Mutating a minibinder against the transcription elongation factor GreA

The binder covers a patch of bacterial GreA where hydrophobic side chains from strands, a short helix and loops lie beside a row of acidic residues. The 68-residue binder meets it mainly with helices 1 and 3. All structures and binding effects here are inferred by computation, not observed.

Target: MENQKQYPMTQEGFEKLEQELEELKTVKRPEVVEKIKVARSFGDLSENSEYDAAKDEQGFIEQDIQRIEHMIRNALIIEDSGDNNVVQIGKTVTFIEIPDGEEEVYQIVGSAEADAFNGKISNESPIAKSLIGKHLDDEVRVPLPNGAEIKVKITNIQSQ

Starting binder: PSPEERAEIERQAKQLRRIIIRMMAGPRPGSGLTEEDREFYRRMKEEDPEDPELRQLLEAASRLLRRQ

Each mutant is built on the template, the best design so far, and compared with it. Mutations always refer to the binder.

The first mutant is p.Arg18Phe/p.Glu59Ile. Arg18, in helix 1, forms salt bridges with target Glu102 and Glu104, while Glu59, in helix 3, grazes target Asn146. Under these mutations, predicted binding is worse. No reliable pose emerges, and the blame cannot be divided between them.

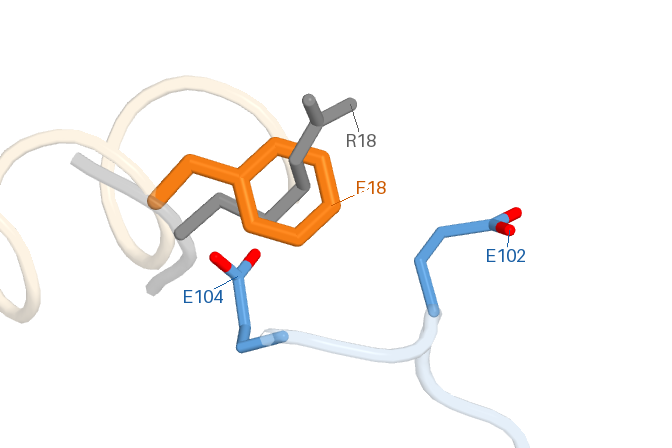
Mutation p.Arg18Phe near target Glu102 and Glu104, with the old side chain gray, the new one orange and target residues blue. In every panel, a dashed line is a polar contact in that particular model; the text counts only contacts that most of the models share.

Next is p.Ile21Leu/p.Met24Leu/p.Gly32Leu. In helix 1, Ile21 rests on target Phe95 and Ile150, and Met24 on Pro126, Val142 and Leu144. Loop residue Gly32 only brushes target Ala116 and Phe117. Against the template, predicted binding is judged better, and this mutant becomes the template. Leu21 meets target Val142, Ile150 and Val152. Leu24 keeps Pro126 and forms a backbone-to-backbone hydrogen bond with Ile127, and Leu32 reaches Tyr106 and Ala116. Added hydrophobic coverage may help, though no mutation is isolated.

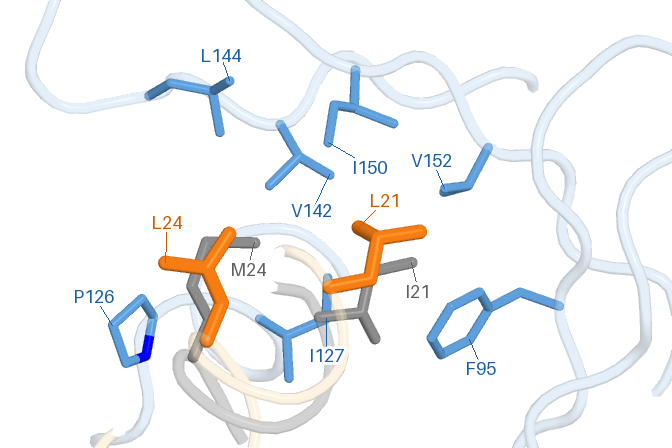
Mutations p.Ile21Leu/p.Met24Leu among target Phe95, Pro126, Ile127, Val142, Leu144, Ile150 and Val152.

The binder is altered by p.Ala60Leu, where helix 3 lies against target Leu144. Its modelled grip loosens. Leu60 adds contact with target Asn146, but binder Gln56 loses its backbone hydrogen bond to Asn146 and its packing against Ala148. The larger side chain may prop the helix away from this loop.

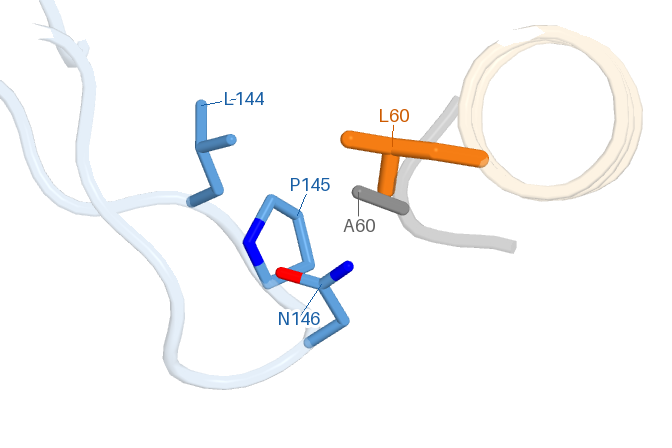
Mutation p.Ala60Leu beside target Leu144, Pro145 and Asn146.

Leu64, further along helix 3, touches target Pro145. With p.Leu64Pro, the binder likely ranks far below the template. No dependable pose is found. Proline lacks the amide hydrogen that helical bonding needs, so it probably distorts the helix.

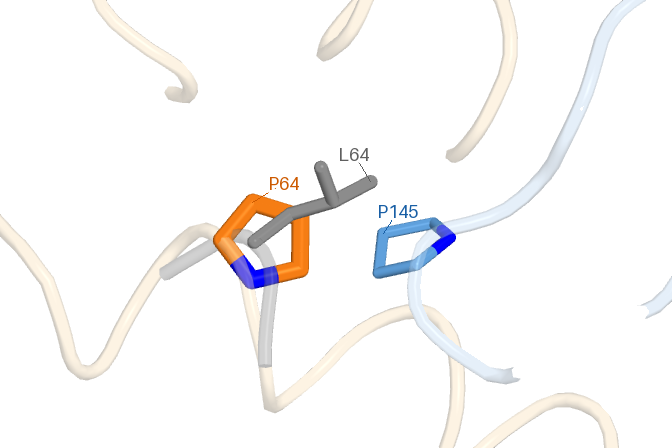
Mutation p.Leu64Pro beside target Pro145.

Mutation p.Arg18Tyr replaces the arginine paired with target Glu102 and Glu104. This mutant is predicted to perform like the template, which is kept. Tyr18 lies against Glu104 without salt bridges, and binder Lys14 loses its bridge to target Asp100. These exposed ion pairs may contribute little, or the ring's packing may compensate.

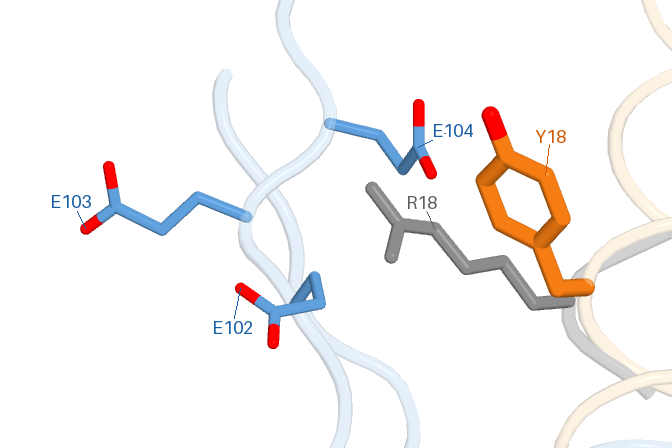
Mutation p.Arg18Tyr near target Glu102, Glu103 and Glu104.

In p.Arg17Lys/p.Arg63Glu, the outgoing Arg17 of helix 1 forms a salt bridge with target Glu97 and touches Ile150. Arg63, in helix 3, contacts target Pro145 and Asn146 and hydrogen-bonds to the Pro145 backbone. With these mutations installed, the binder is expected to be superior, and it becomes the template. Lys17 preserves the arginine's contacts, while Glu63 keeps only the packing against Pro145. The contacts do not explain the gain.

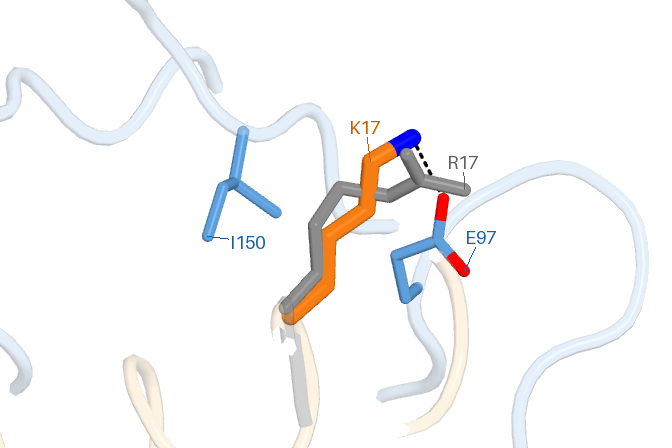
Mutation p.Arg17Lys beside target Glu97 and Ile150.

Mutation p.Glu59Asp shortens a side chain that scarcely reaches target Asn146. Predicted binding is essentially unaffected, and the template stays. Asp59 has the same charge and is just as peripheral.

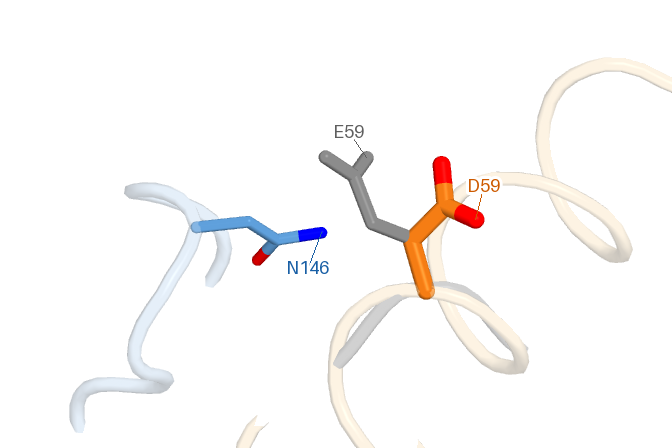
Mutation p.Glu59Asp near target Asn146.

Ala25, in helix 1, sits against target Tyr106. The p.Ala25Phe mutant is compared with the template, and its computed binding is far worse. It has no trustworthy pose, suggesting that a ring cannot fit where the helix comes this close.

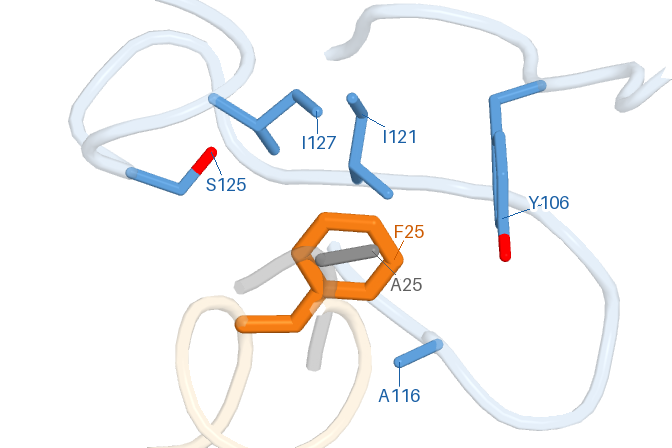
Mutation p.Ala25Phe amid target Tyr106, Ala116, Ile121, Ser125 and Ile127.

Mutant p.Arg18Met/p.Leu32Phe changes the partner of target Glu102 and Glu104, along with the loop leucine on Tyr106 and Ala116. The predicted grip is much looser. Met18 touches Glu104 without salt bridges, and Phe32 keeps the leucine's contacts and adds Ile121. Since tyrosine is tolerated at 18, lost charge alone seems an insufficient reason. The ring at 32 may fit poorly, but it is not tested alone.

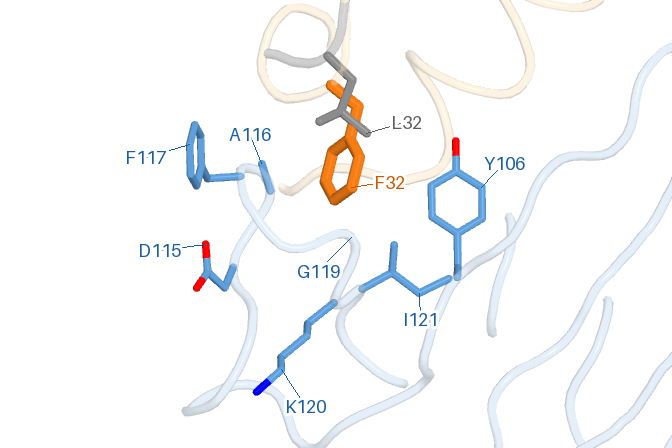
Mutation p.Leu32Phe near target Tyr106, Ala116, Phe117 and Ile121.

Mutant p.Arg18Lys/p.Pro27Thr/p.Ala60Trp changes the same arginine, a loop proline that skims target Ala116, and the alanine on target Leu144. It likely ranks below the template as a binder. Lys18 bridges only to Glu102, Thr27 meets Glu124 and Ser125, and Trp60 covers Leu144 and Ala148. Binder Lys17 and Ile20 lose target Ile150, and Ile20 also loses Leu144. Bulk at 60 is again a plausible cause, though not isolated.

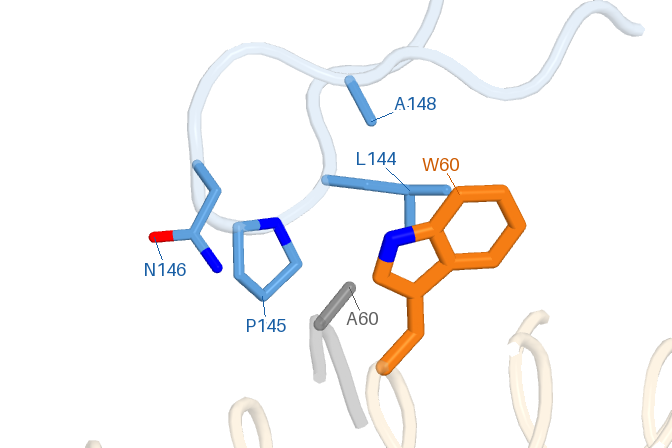
Mutation p.Ala60Trp beside target Leu144, Pro145, Asn146 and Ala148.

In p.Leu32Asp/p.Leu64Met, one outgoing leucine contacts target Tyr106 and Ala116, and the other Pro145. The mutant is predicted to underperform the template by a wide margin. Met64 still touches Pro145, but Asp32 loses Tyr106, and binder Arg22 loses a salt bridge to target Glu104. A carboxylate probably suits the hydrophobic spot at 32 poorly, although Met64 may share the cost.

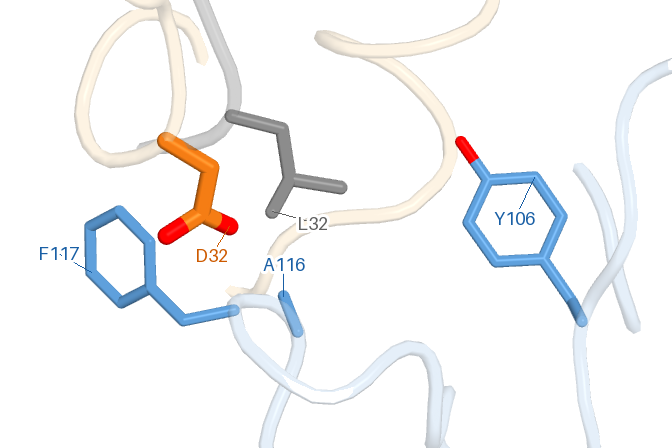
Mutation p.Leu32Asp near target Tyr106, Ala116 and Phe117.

Mutant p.Leu21Arg/p.Leu24Ser replaces the leucine on target Ile150 and Val152 and the one on Pro126 and Ile127. It is expected to be a far inferior binder. The pose shifts: Arg21 bridges to target Glu97 and Glu104, binder Lys17 loses Glu97, and Ser24 keeps Pro126 but not the backbone bond to Ile127. New salt bridges apparently cannot replace a central hydrophobic fit.

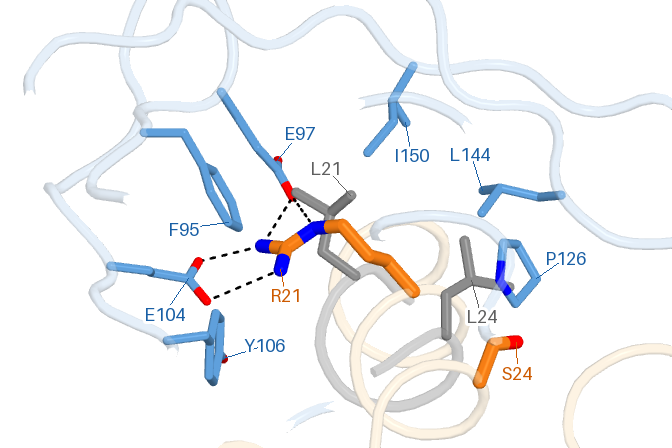
Mutations p.Leu21Arg/p.Leu24Ser near target Phe95, Glu97, Glu104, Pro126 and Ile150.

Next is p.Lys14Phe/p.Leu21Glu/p.Glu63Leu. Lys14, in helix 1, pairs with target Asp100, Leu21 contacts Ile150 and Val152, and Glu63 touches Pro145. Under these mutations, predicted binding is far worse. There is no reliable pose to inspect. Glu21 is a suspect, as it would bring negative charge onto a hydrophobic surface flanked by acids.

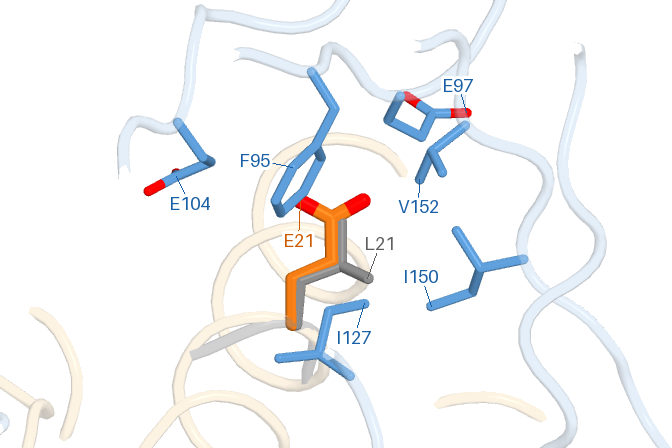
Mutation p.Leu21Glu, overlaid on the template's pose, near target Phe95, Glu97, Glu104, Ile150 and Val152.

In p.Lys17Leu/p.Ala25Glu, the lysine being replaced contacts target Glu97 and Ile150, and the alanine Tyr106. Against the template, computed binding is judged much worse. The complex cannot be placed with confidence. Leucine cannot form the Glu97 salt bridge and glutamate may crowd position 25, so either could be responsible.

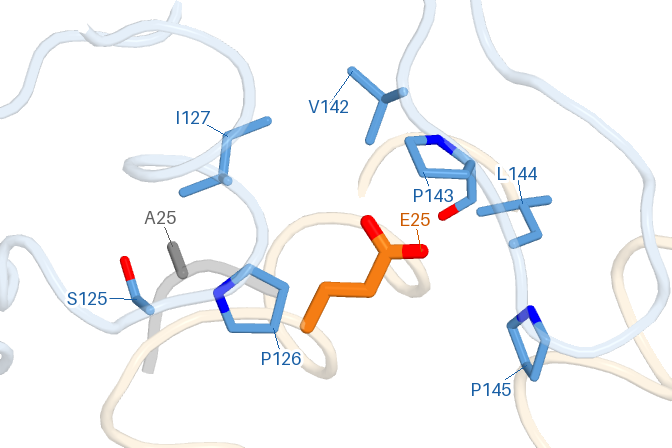
Mutation p.Ala25Glu, overlaid on the template's pose, near target Ser125, Pro126, Ile127 and Leu144.

The binder is altered by p.Lys17Gly/p.Glu63Val, at the lysine on target Glu97 and Ile150 and the glutamate on Pro145. Its modelled grip weakens. Val63 retains Pro145, but Gly17 hardly reaches either partner, and binder Ile20 loses target Leu144. Glycine is the likelier cause, since it removes the salt bridge and tends to destabilize helices.

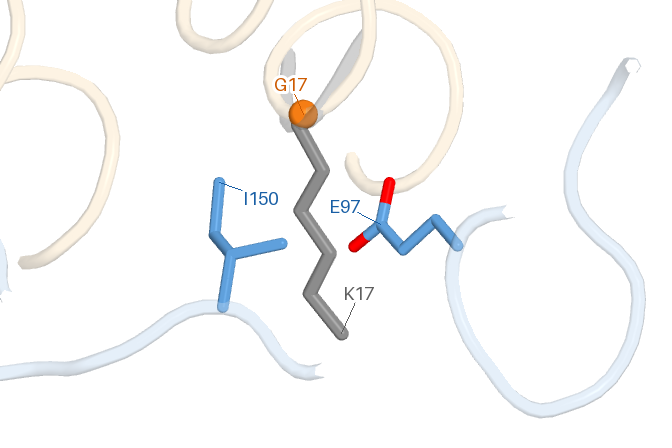
Mutation p.Lys17Gly beside target Glu97 and Ile150.

Mutant p.Ile20Leu/p.Ala25Pro/p.Leu64Pro changes helical residues that contact target Leu144 and Ile150, Tyr106, and Pro145, respectively. It likely ranks far below the template. No credible pose results. Pro64 already carries a large predicted penalty alone, so little can be learned about Leu20 or Pro25.

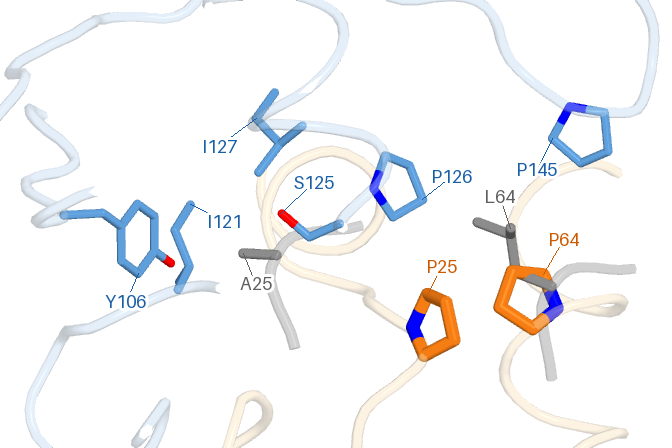
Mutations p.Ala25Pro/p.Leu64Pro, overlaid on the template's pose, near target Tyr106, Ile121, Pro126 and Pro145.

Mutant p.Leu32Ala/p.Ala60Gln shrinks the residue on target Tyr106 and Ala116 and enlarges the one on Leu144. It is predicted to perform far worse than the template. Ala32 loses Tyr106. Gln60 gains a hydrogen bond to the target Pro145 backbone, but binder Gln56 loses Asn146 and Ala148, as it does with Leu60. Both mutations may contribute.

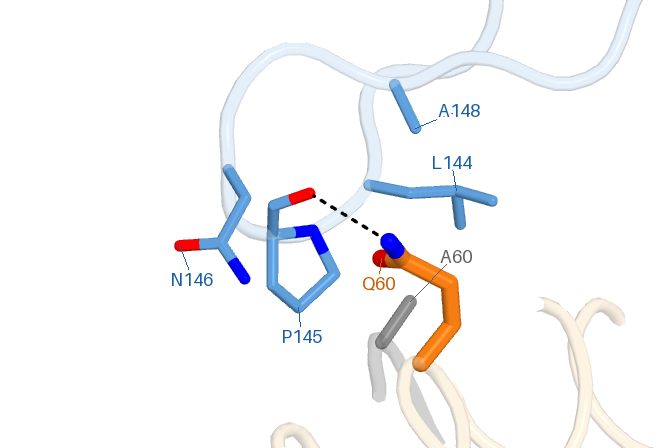
Mutation p.Ala60Gln beside target Leu144, Pro145, Asn146 and Ala148.

Leu57, in helix 3, only just reaches target Leu144. With p.Leu57Phe installed, the binder is expected to be superior, and it becomes the template. Phe57 now packs against Leu144, probably filling space that leucine leaves open.

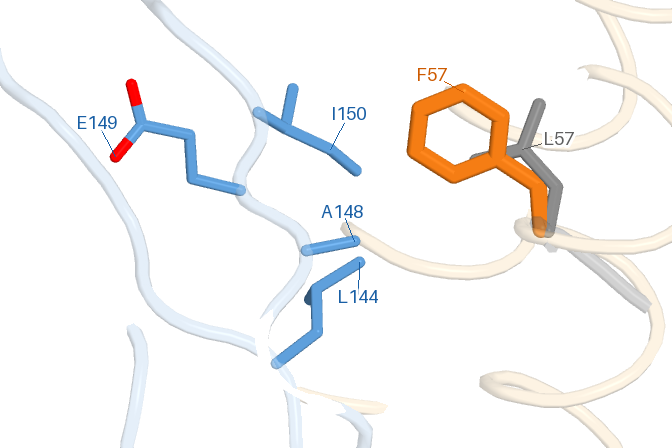
Mutation p.Leu57Phe near target Leu144, Ala148, Glu149 and Ile150.

The best design carries p.Arg17Lys/p.Ile21Leu/p.Met24Leu/p.Gly32Leu/p.Leu57Phe/p.Arg63Glu. Its predicted binding is far better than that of the starting binder, and its interface is modelled with confidence.

Final binder: PSPEERAEIERQAKQLKRIILRMLAGPRPGSLLTEEDREFYRRMKEEDPEDPELRQFLEAASELLRRQ

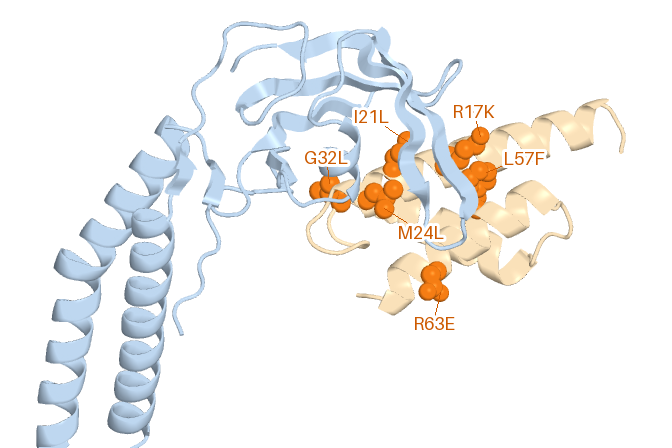
The final complex, with the target pale blue, the binder pale orange and side chains that differ from the start as orange spheres.

The predictions favor a hydrophobic center: binder Ile20 on target Leu144 and Ile150, Leu21 on Ile150 and Val152, and Leu24 on Pro126, with its backbone bonded to Ile127. Binder Leu32 extends this to target Tyr106, Ala116 and Phe117, while Phe57 covers Leu144 and Leu64 covers Pro145. Alanine is preferred at binder positions 25 and 60, the latter apparently leaving room for Gln56 to reach target Asn146 and Ala148.

Along the acidic edge, the models favor lysine at binder position 17, facing target Glu97. Binder Lys14 pairs with target Asp100, Arg18 with Glu102 and Glu104, and Arg22 with Glu104, although tyrosine serves about as well at 18. They disfavor larger residues at 25 and 60 and proline at 64. On evidence from combined mutations only, they also disfavor charge at 21, serine at 24, glycine at 17, and alanine, aspartate or phenylalanine at 32.